# Design review: a minibinder against an ECF sigma factor

Target, the ECF-subfamily RNA polymerase sigma-70 factor from Catalinimonas alkaloidigena: MTAHSTQMTDWLTRIAHQSDRQAFKQLFDLHFHGLHAFALHLVKNREVAEEVVSDVFTKVWVNRATLLQVRDVKAYLYTSVRNQGLNQLALRHHQMQTRTTDLTFDLAADKSLGPERTLLYQEMEQEVQKAIGQLPERCRLIFQMVRQEGFSYKEAAEILGISVKTVDNQLTIATRKLAESLRPYLVQRQLAH

Starting minibinder, 91 residues: MELIILIRALIAILVSLFPKNEEERRKILDFLDILLYILIEEYKENGMDEESIEEMERKYKDLIEFQDEISGKEYLSDEEIKRFQRIFEKI

Folding the sequences together gives this model.
């Protein structure tokens, strides 16, 4: 029944009731890279995407007293970025040529992990993260929302303004492309041993 | 055949990690999705019998359904974890 983890609930309570800047920073750090990637997808401009995400978090801080009334903060943040990004597009005339920038995401921040993680698992993780970064933008975004941020297919579809079937199709495409990228690594590793 | 052995070993490792590594569960599921996809392709390319291929395809379908059913959930019940483990029995 709980939409938020115990840790997330603790952060939100501290932000709303105690104006806790460290809790706010934790919320920001947890979601920034996903929100920035989403904003960049919408506005096709790195600087505007950073502005959109910054504005959303500024509004969260300013309106923090009511933050506990938000049922799902993750969905709220993504919806807010979508609305702000679309508003930025409506206010700005895109006359400039948009350049595609290769962004390197480190969504699996290096954390000291327990002894159950093997060197093989870490190598595979690095290859998969590299492959995720090389996915076409649309399927990468949907993959990140569903698999990494934990949105349901329906939630992702609603936020992106697409069908659930499109979400499913894009996740299938992402899996196929990730497999194509990982398979040569596995072949090479098998031959080396 | 040696690639199949490696892939099955990796799957076994990830399945054993799933119930212990709550923070990594989504990542583990992603890796399993990718590895099962590759395993099915390898079974087909190596001429494995149709019953074996169909069994792997069913595991893949079951994993996809499991991922969708638990999508958006932060916590998994003991029954959900046992259901996951049953998908990978005999792999």

The site lay in the mostly helical C-terminal half of the target. It mixed hydrophobic and aromatic residues, including Tyr121, Met124, Val128, Phe143 and Leu182, with polar and charged ones such as Glu125, Arg147, Thr175 and Arg183. All structures and binding effects described here were computed, and none was measured in an experiment.

Every mutation was made in the binder, and each mutant was compared with the parent sequence, meaning the best design up to that point.

## The binder's helices and loops

Lys27Trp in helix 2, together with Glu74Arg in a loop, made predicted binding weaker. One mutation exchanged a flexible cation for a large aromatic ring, and the other reversed a charge. Neither the parent sequence nor the mutant could be placed reliably on the target, so contacts could not explain the loss. Both mutations were dropped.

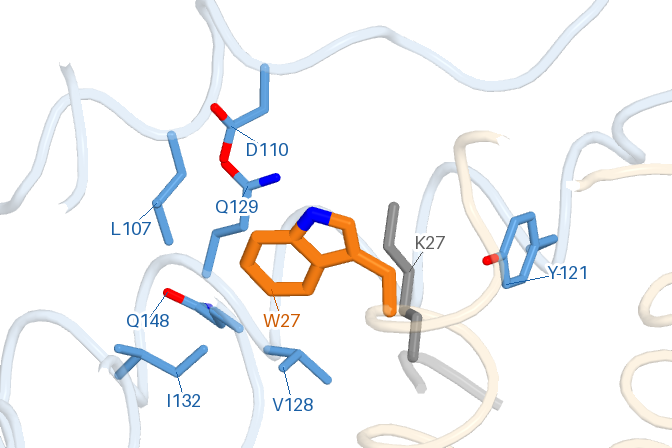
Lys27Trp is shown with target residues including Tyr121, Val128 and Gln148, with the old side chain gray, the new one orange and the target's residues blue. In every panel, a dashed line is a polar contact in that particular model; the text goes by what most predictions agree on, which may be fewer bonds.

Glu2Thr in helix 1 and Gln67Tyr in helix 3 were predicted to destabilize the complex. The pair removed an acid at the N-terminus and replaced an amide with a phenol ring. The binder's position remained uncertain, and the parent sequence was kept.

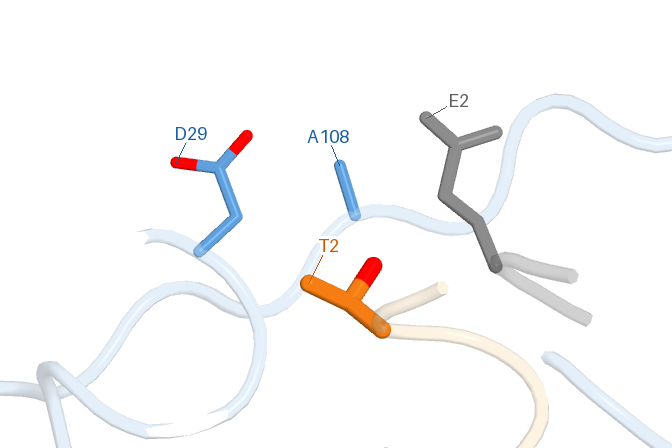
Glu2Thr is shown with target Asp29 and Ala108, the old binder superimposed on the new pose.

With Glu2Ala in helix 1 and Glu24Tyr in helix 2, predicted binding was weaker. This mutant gave up two negative charges for a methyl group and an aromatic ring. Alanine generally suits helices, but no dependable binding geometry emerged, and the pair was set aside.

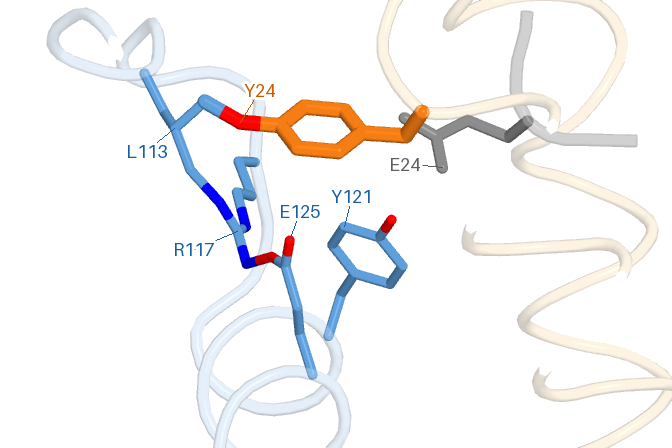
Glu24Tyr is shown with target Leu113, Arg117, Tyr121 and Glu125.

Combining Ile7Phe in helix 1 with Gln67Asp in helix 3 weakened predicted binding. Phenylalanine needs more room than isoleucine, and aspartate tends to be unfavorable within a helix. Either might have disturbed the binder, but the interface was too uncertain to tell. Neither was retained.

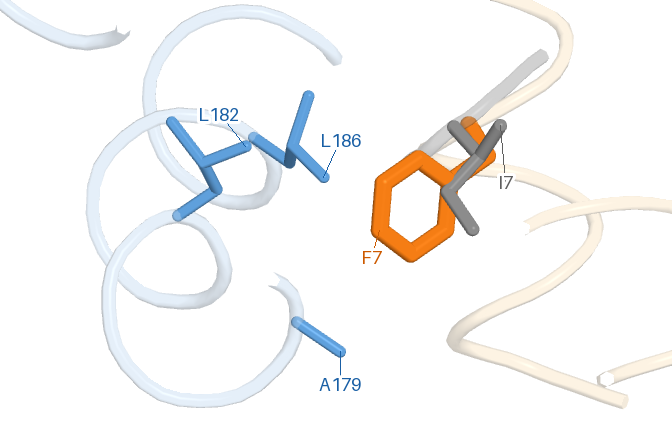
Ile7Phe appears with target Ala179, Leu182 and Leu186, the old binder overlaid on the new pose.

The mutant carrying Glu2Lys in helix 1 and Tyr37Arg in helix 2 was predicted to form a less stable complex. It was more positively charged, still lacked a settled position and was discarded. Threonine, alanine and lysine at position 2 had all appeared in losing mutants, but always with a second mutation, so a need for Glu2 was not established.

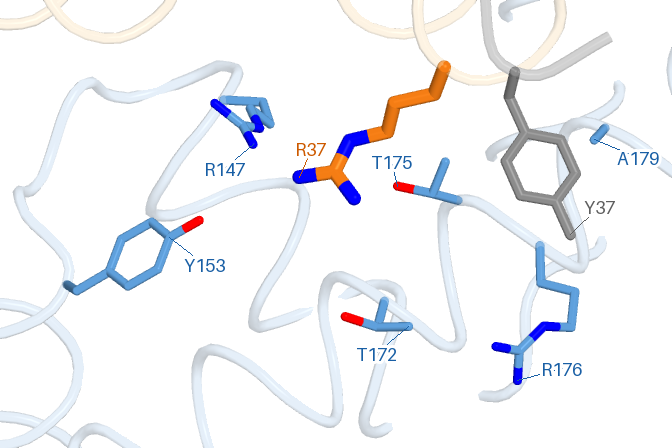
Tyr37Arg is shown with target residues including Arg147, Thr175, Arg176 and Ala179.

Lys20Leu, in the loop after helix 1, and Glu24Gln, early in helix 2, gave weaker predicted binding. Both removed a charge, although glutamine preserved roughly the shape of glutamate. No trustworthy contacts were available to explain the result, and the parent sequence stood.

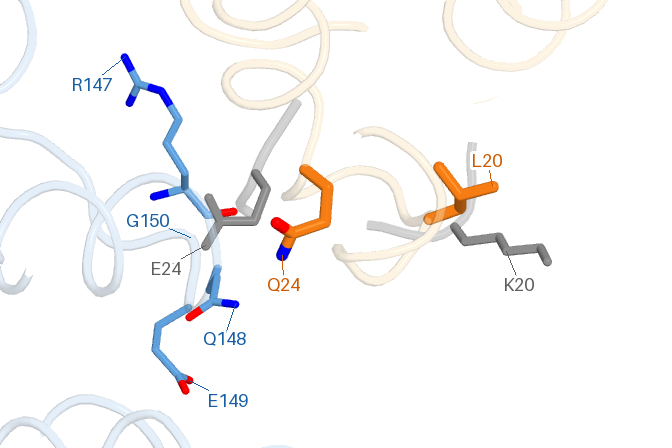
Glu24Gln and Lys20Leu appear with target Arg147, Gln148, Glu149 and Gly150, the old binder superimposed on the new pose.

Glu74Ala alone was predicted to destabilize the complex. Trimming this loop residue to a methyl group removed its carboxylate, which suggested that the glutamate was useful. Whether it served the binder's fold or an attraction to the target could not be resolved without a reliable placement. Glu74 stayed.

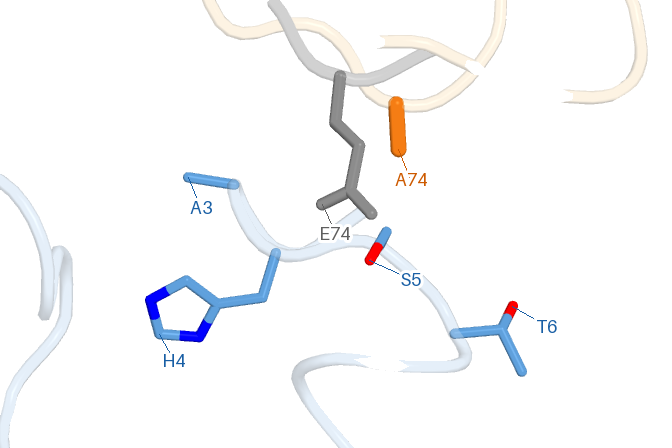
Glu74Ala is shown with target Ala3, His4, Ser5 and Thr6.

## The middle of helix 2 and its neighbors

Lys27Val, a single mutation in helix 2, weakened predicted binding. Valine is short, uncharged and less comfortable in a helix than lysine. Loss of the positive charge would fit both this result and the earlier tryptophan mutant, though the unsettled geometry left that an inference. Lys27 was kept.

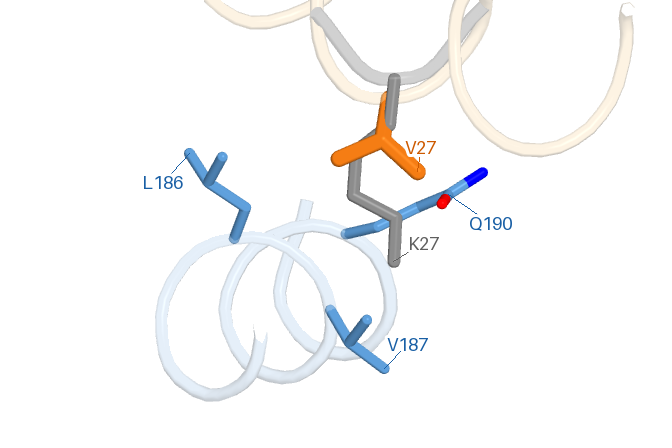
Lys27Val appears with target Leu186, Val187 and Gln190, the old binder overlaid on the new pose.

Asp30Glu in helix 2 left predicted binding essentially unchanged. Asp30 had no assignable contacts in the parent sequence, whereas Glu30, with the same charge and an extra methylene, rested against target Phe143. That contact brought no clear advantage, and the mutation was not carried forward.

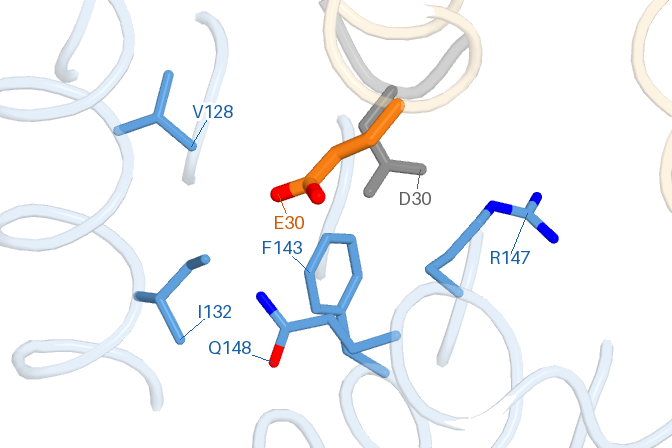
Asp30Glu is shown with target Val128, Ile132, Phe143, Arg147 and Gln148.

Ile7His in helix 1 and Leu35Phe in helix 2 were together predicted to destabilize the complex. Two aliphatic side chains became rings, one of them polar. Both rings tried at position 7 may have fitted poorly, but neither was tested alone or gave a credible interface. The parent sequence was retained.

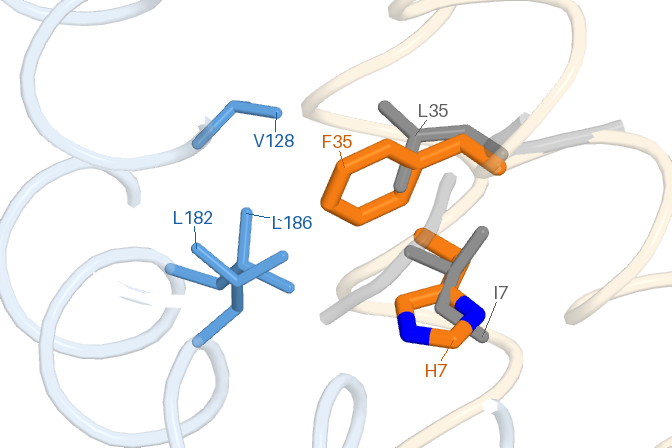
Leu35Phe and Ile7His appear with target Val128, Leu182 and Leu186, the old binder superimposed on the new pose.

Pairing Tyr37Ile in helix 2 with the loop mutation Glu74Asp led to weaker predicted binding. The first removed an aromatic ring and its hydroxyl, while the second shortened an acid without changing its charge. The complex remained poorly defined, and both were dropped.

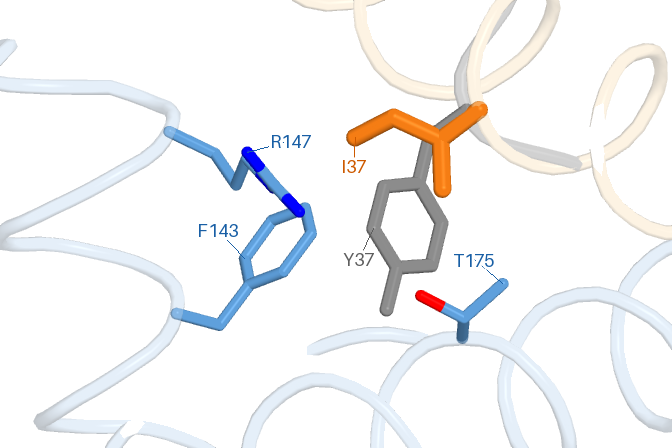
Tyr37Ile appears with target Phe143, Arg147 and Thr175, the old binder overlaid on the new pose.

For Asn21Asp in the first loop and Arg26Lys in helix 2, predicted binding was weaker. These were conservative exchanges, an amide for an acid of similar size and one cation for another. No reliable contacts showed why they were unfavorable, and neither was adopted.

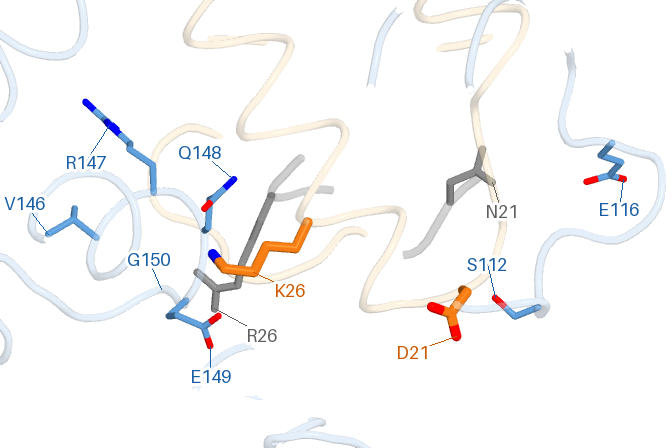
Arg26Lys and Asn21Asp are shown with target residues including Glu116, Arg147, Gln148 and Glu149.

## The start of helix 1

Leu3Ile in helix 1, made with Gln67Met in helix 3, was predicted to make the complex less stable. Isoleucine moved the side-chain branch next to the backbone, and methionine replaced a polar group with a nonpolar one. The binding mode stayed unresolved, and the mutant was discarded. As with the other substitutions of Gln67, the accompanying mutation prevented a separate verdict.

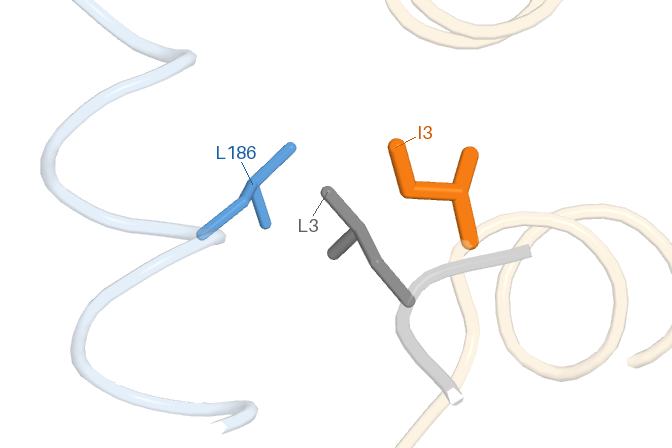
Leu3Ile appears with target Leu186, the old binder superimposed on the new pose.

Leu6Asn in helix 1 and Arg26Thr in helix 2 weakened predicted binding. The mutant lost a hydrophobic side chain and a long cation, and both replacements favor helices less. These were plausible costs, but no dependable interface confirmed them. Leu6 and Arg26 remained.

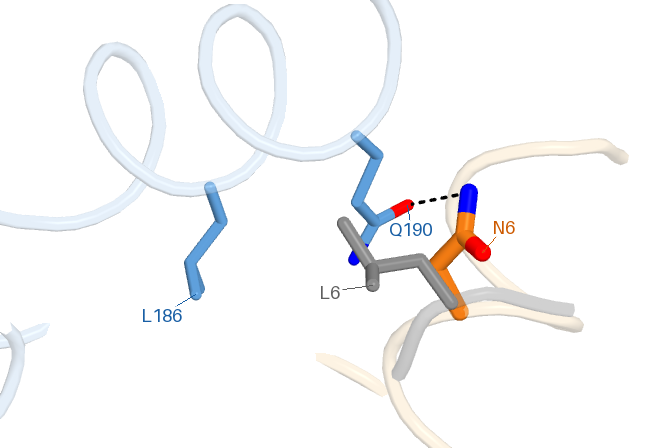
Leu6Asn is shown with target Leu186 and Gln190.

## Helix 2 from its far end to its center

Glu42Gln, late in helix 2, was predicted to destabilize the complex. Because glutamine is nearly the same size as glutamate, the result pointed to the carboxylate's charge or hydrogen bonding. Neither version was positioned firmly enough to identify a partner, and Glu42 was kept.

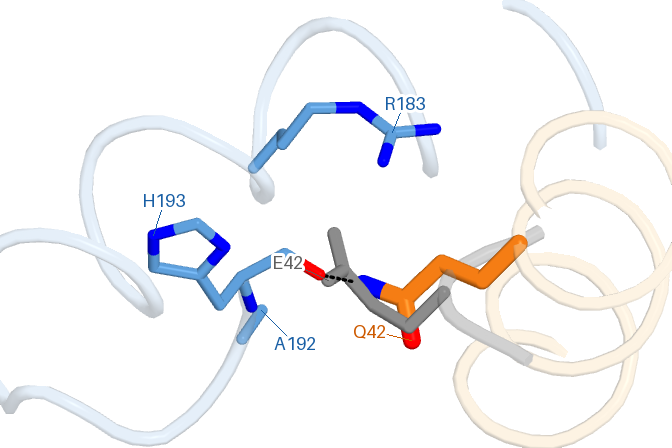
Glu42Gln is shown with target Arg183, Ala192 and His193.

Tyr37Ile on its own gave weaker predicted binding. This helix 2 mutation was therefore unfavorable even without Glu74Asp. A preference for tyrosine's broad ring would fit the isoleucine and arginine mutants alike, although their contacts were uncertain. The parent sequence was still the starting design.

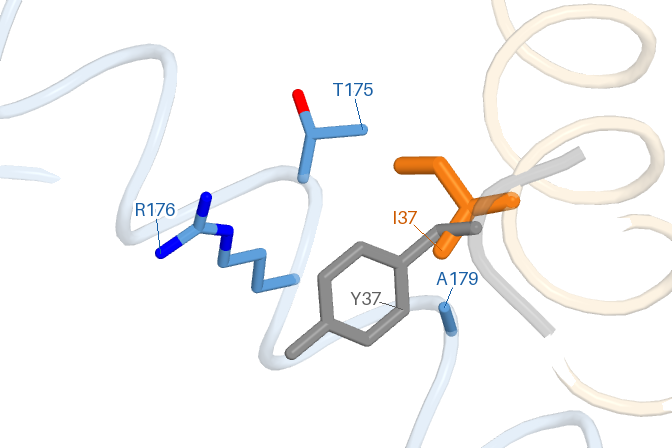
Tyr37Ile is shown with target Thr175, Arg176 and Ala179.

Phe31Ile in helix 2, together with Ser71Ala in the loop after helix 3, made predicted binding stronger. Where the parent sequence had no reliable placement, the mutant set Ile31 against target Tyr121, Met124 and Glu125, and Ala71 against target Ser152.

The smaller aliphatic side chain at position 31 may have fitted along this target helix more easily than a rigid phenyl ring. At position 71, losing the hydroxyl may have allowed close packing without burying a polar group. Neither mutation was tested alone, so the gain belonged to the pair, and both entered the parent sequence.

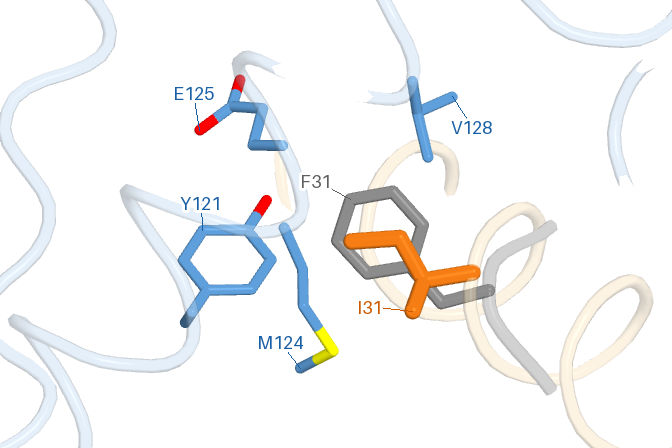
Phe31Ile is shown with target Tyr121, Met124, Glu125 and Val128.

Asp33Glu in helix 2 made predicted binding much stronger. Asp33 had already formed a salt bridge with target Arg147. Glu33 preserved that bridge while also hydrogen bonding to target Thr175 and packing against it.

The charge was unchanged, so the likely benefit was reach: an extra methylene apparently let one side chain engage both Arg147 and Thr175. Glutamate's greater preference for helices may also have helped. The mutation was carried forward.

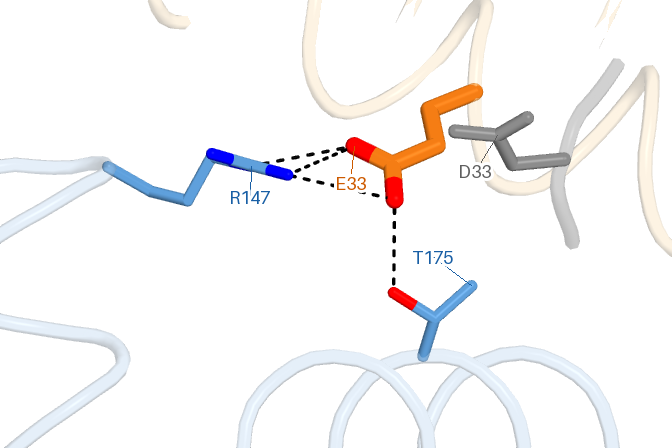
Asp33Glu is shown with target Arg147 and Thr175.

## The whole interface

The best design combined Phe31Ile, Asp33Glu and Ser71Ala. Its predicted binding was far stronger than that of the starting design, and its interface was modelled with confidence.

Final sequence: MELIILIRALIAILVSLFPKNEEERRKILDILEILLYILIEEYKENGMDEESIEEMERKYKDLIEFQDEIAGKEYLSDEEIKRFQRIFEKI

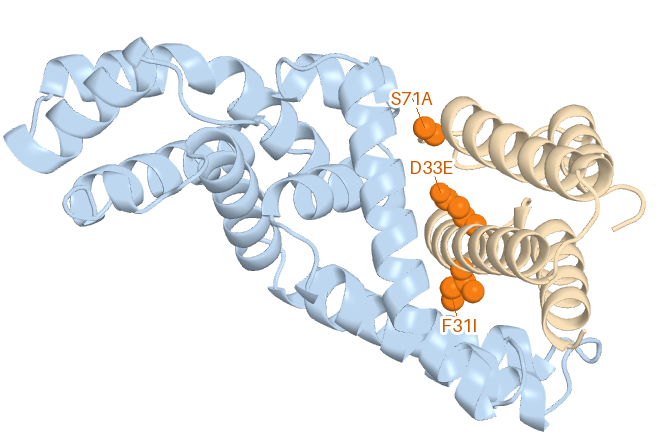
The final complex is shown with the target pale blue, the binder pale orange and the side chains changed by Phe31Ile, Asp33Glu and Ser71Ala as orange spheres.

Helix 2 carried most of the interface. Binder Ile28 joined Ile31 at target Tyr121, while binder Ile34 lay against target Val128, Leu178, Ala179 and Leu182. Further along, binder Tyr37 covered target Thr175, Arg176 and Ala179, and binder Ile38 met target Ala179, Leu182 and Arg183.

Polar residues bordered this hydrophobic strip. Besides the Glu33 bridge, salt bridges linked binder Lys27 to target Glu125 and binder Glu45 to target Arg183. Binder Arg26 and Asp30 rested against target Gln148 and Arg147, respectively. Binder Glu42 touched target Ala192 and His193 and hydrogen bonded to the latter's backbone. These contacts offered possible reasons for the losses at positions 27, 37 and 42, though only in hindsight, since those mutants came from a parent sequence of uncertain placement.

Helix 1 added packing, with Leu6 on target Met124, Leu10 on target Tyr121 and Ile13 on target Leu107 and Leu113. Main-chain hydrogen bonds joined binder Leu3 to target Leu191 and binder Gly72 to target Gly150. Binder Asp68 lay against target Tyr153 and hydrogen bonded to its backbone.

For this target, the predictions favored a helical face with aliphatic side chains at binder positions 28, 31, 34 and 38 and tyrosine at 37, supported by hydrophobic residues at 6, 10 and 13. Several of these were never varied and were supported by their contacts alone. The clearest preference was for glutamate at 33, long enough to reach both target Arg147 and Thr175, whereas the same lengthening at 30 had made no clear difference in the starting design. Isoleucine at 31 and a small alanine at 71 were favored as a pair, in an interface edged by lysine at 27 and acids at 42 and 45. The predictions argued against shortening Glu33 and, in the starting background, against valine at 27, isoleucine at 37 and removal of the carboxylate at 42 or 74.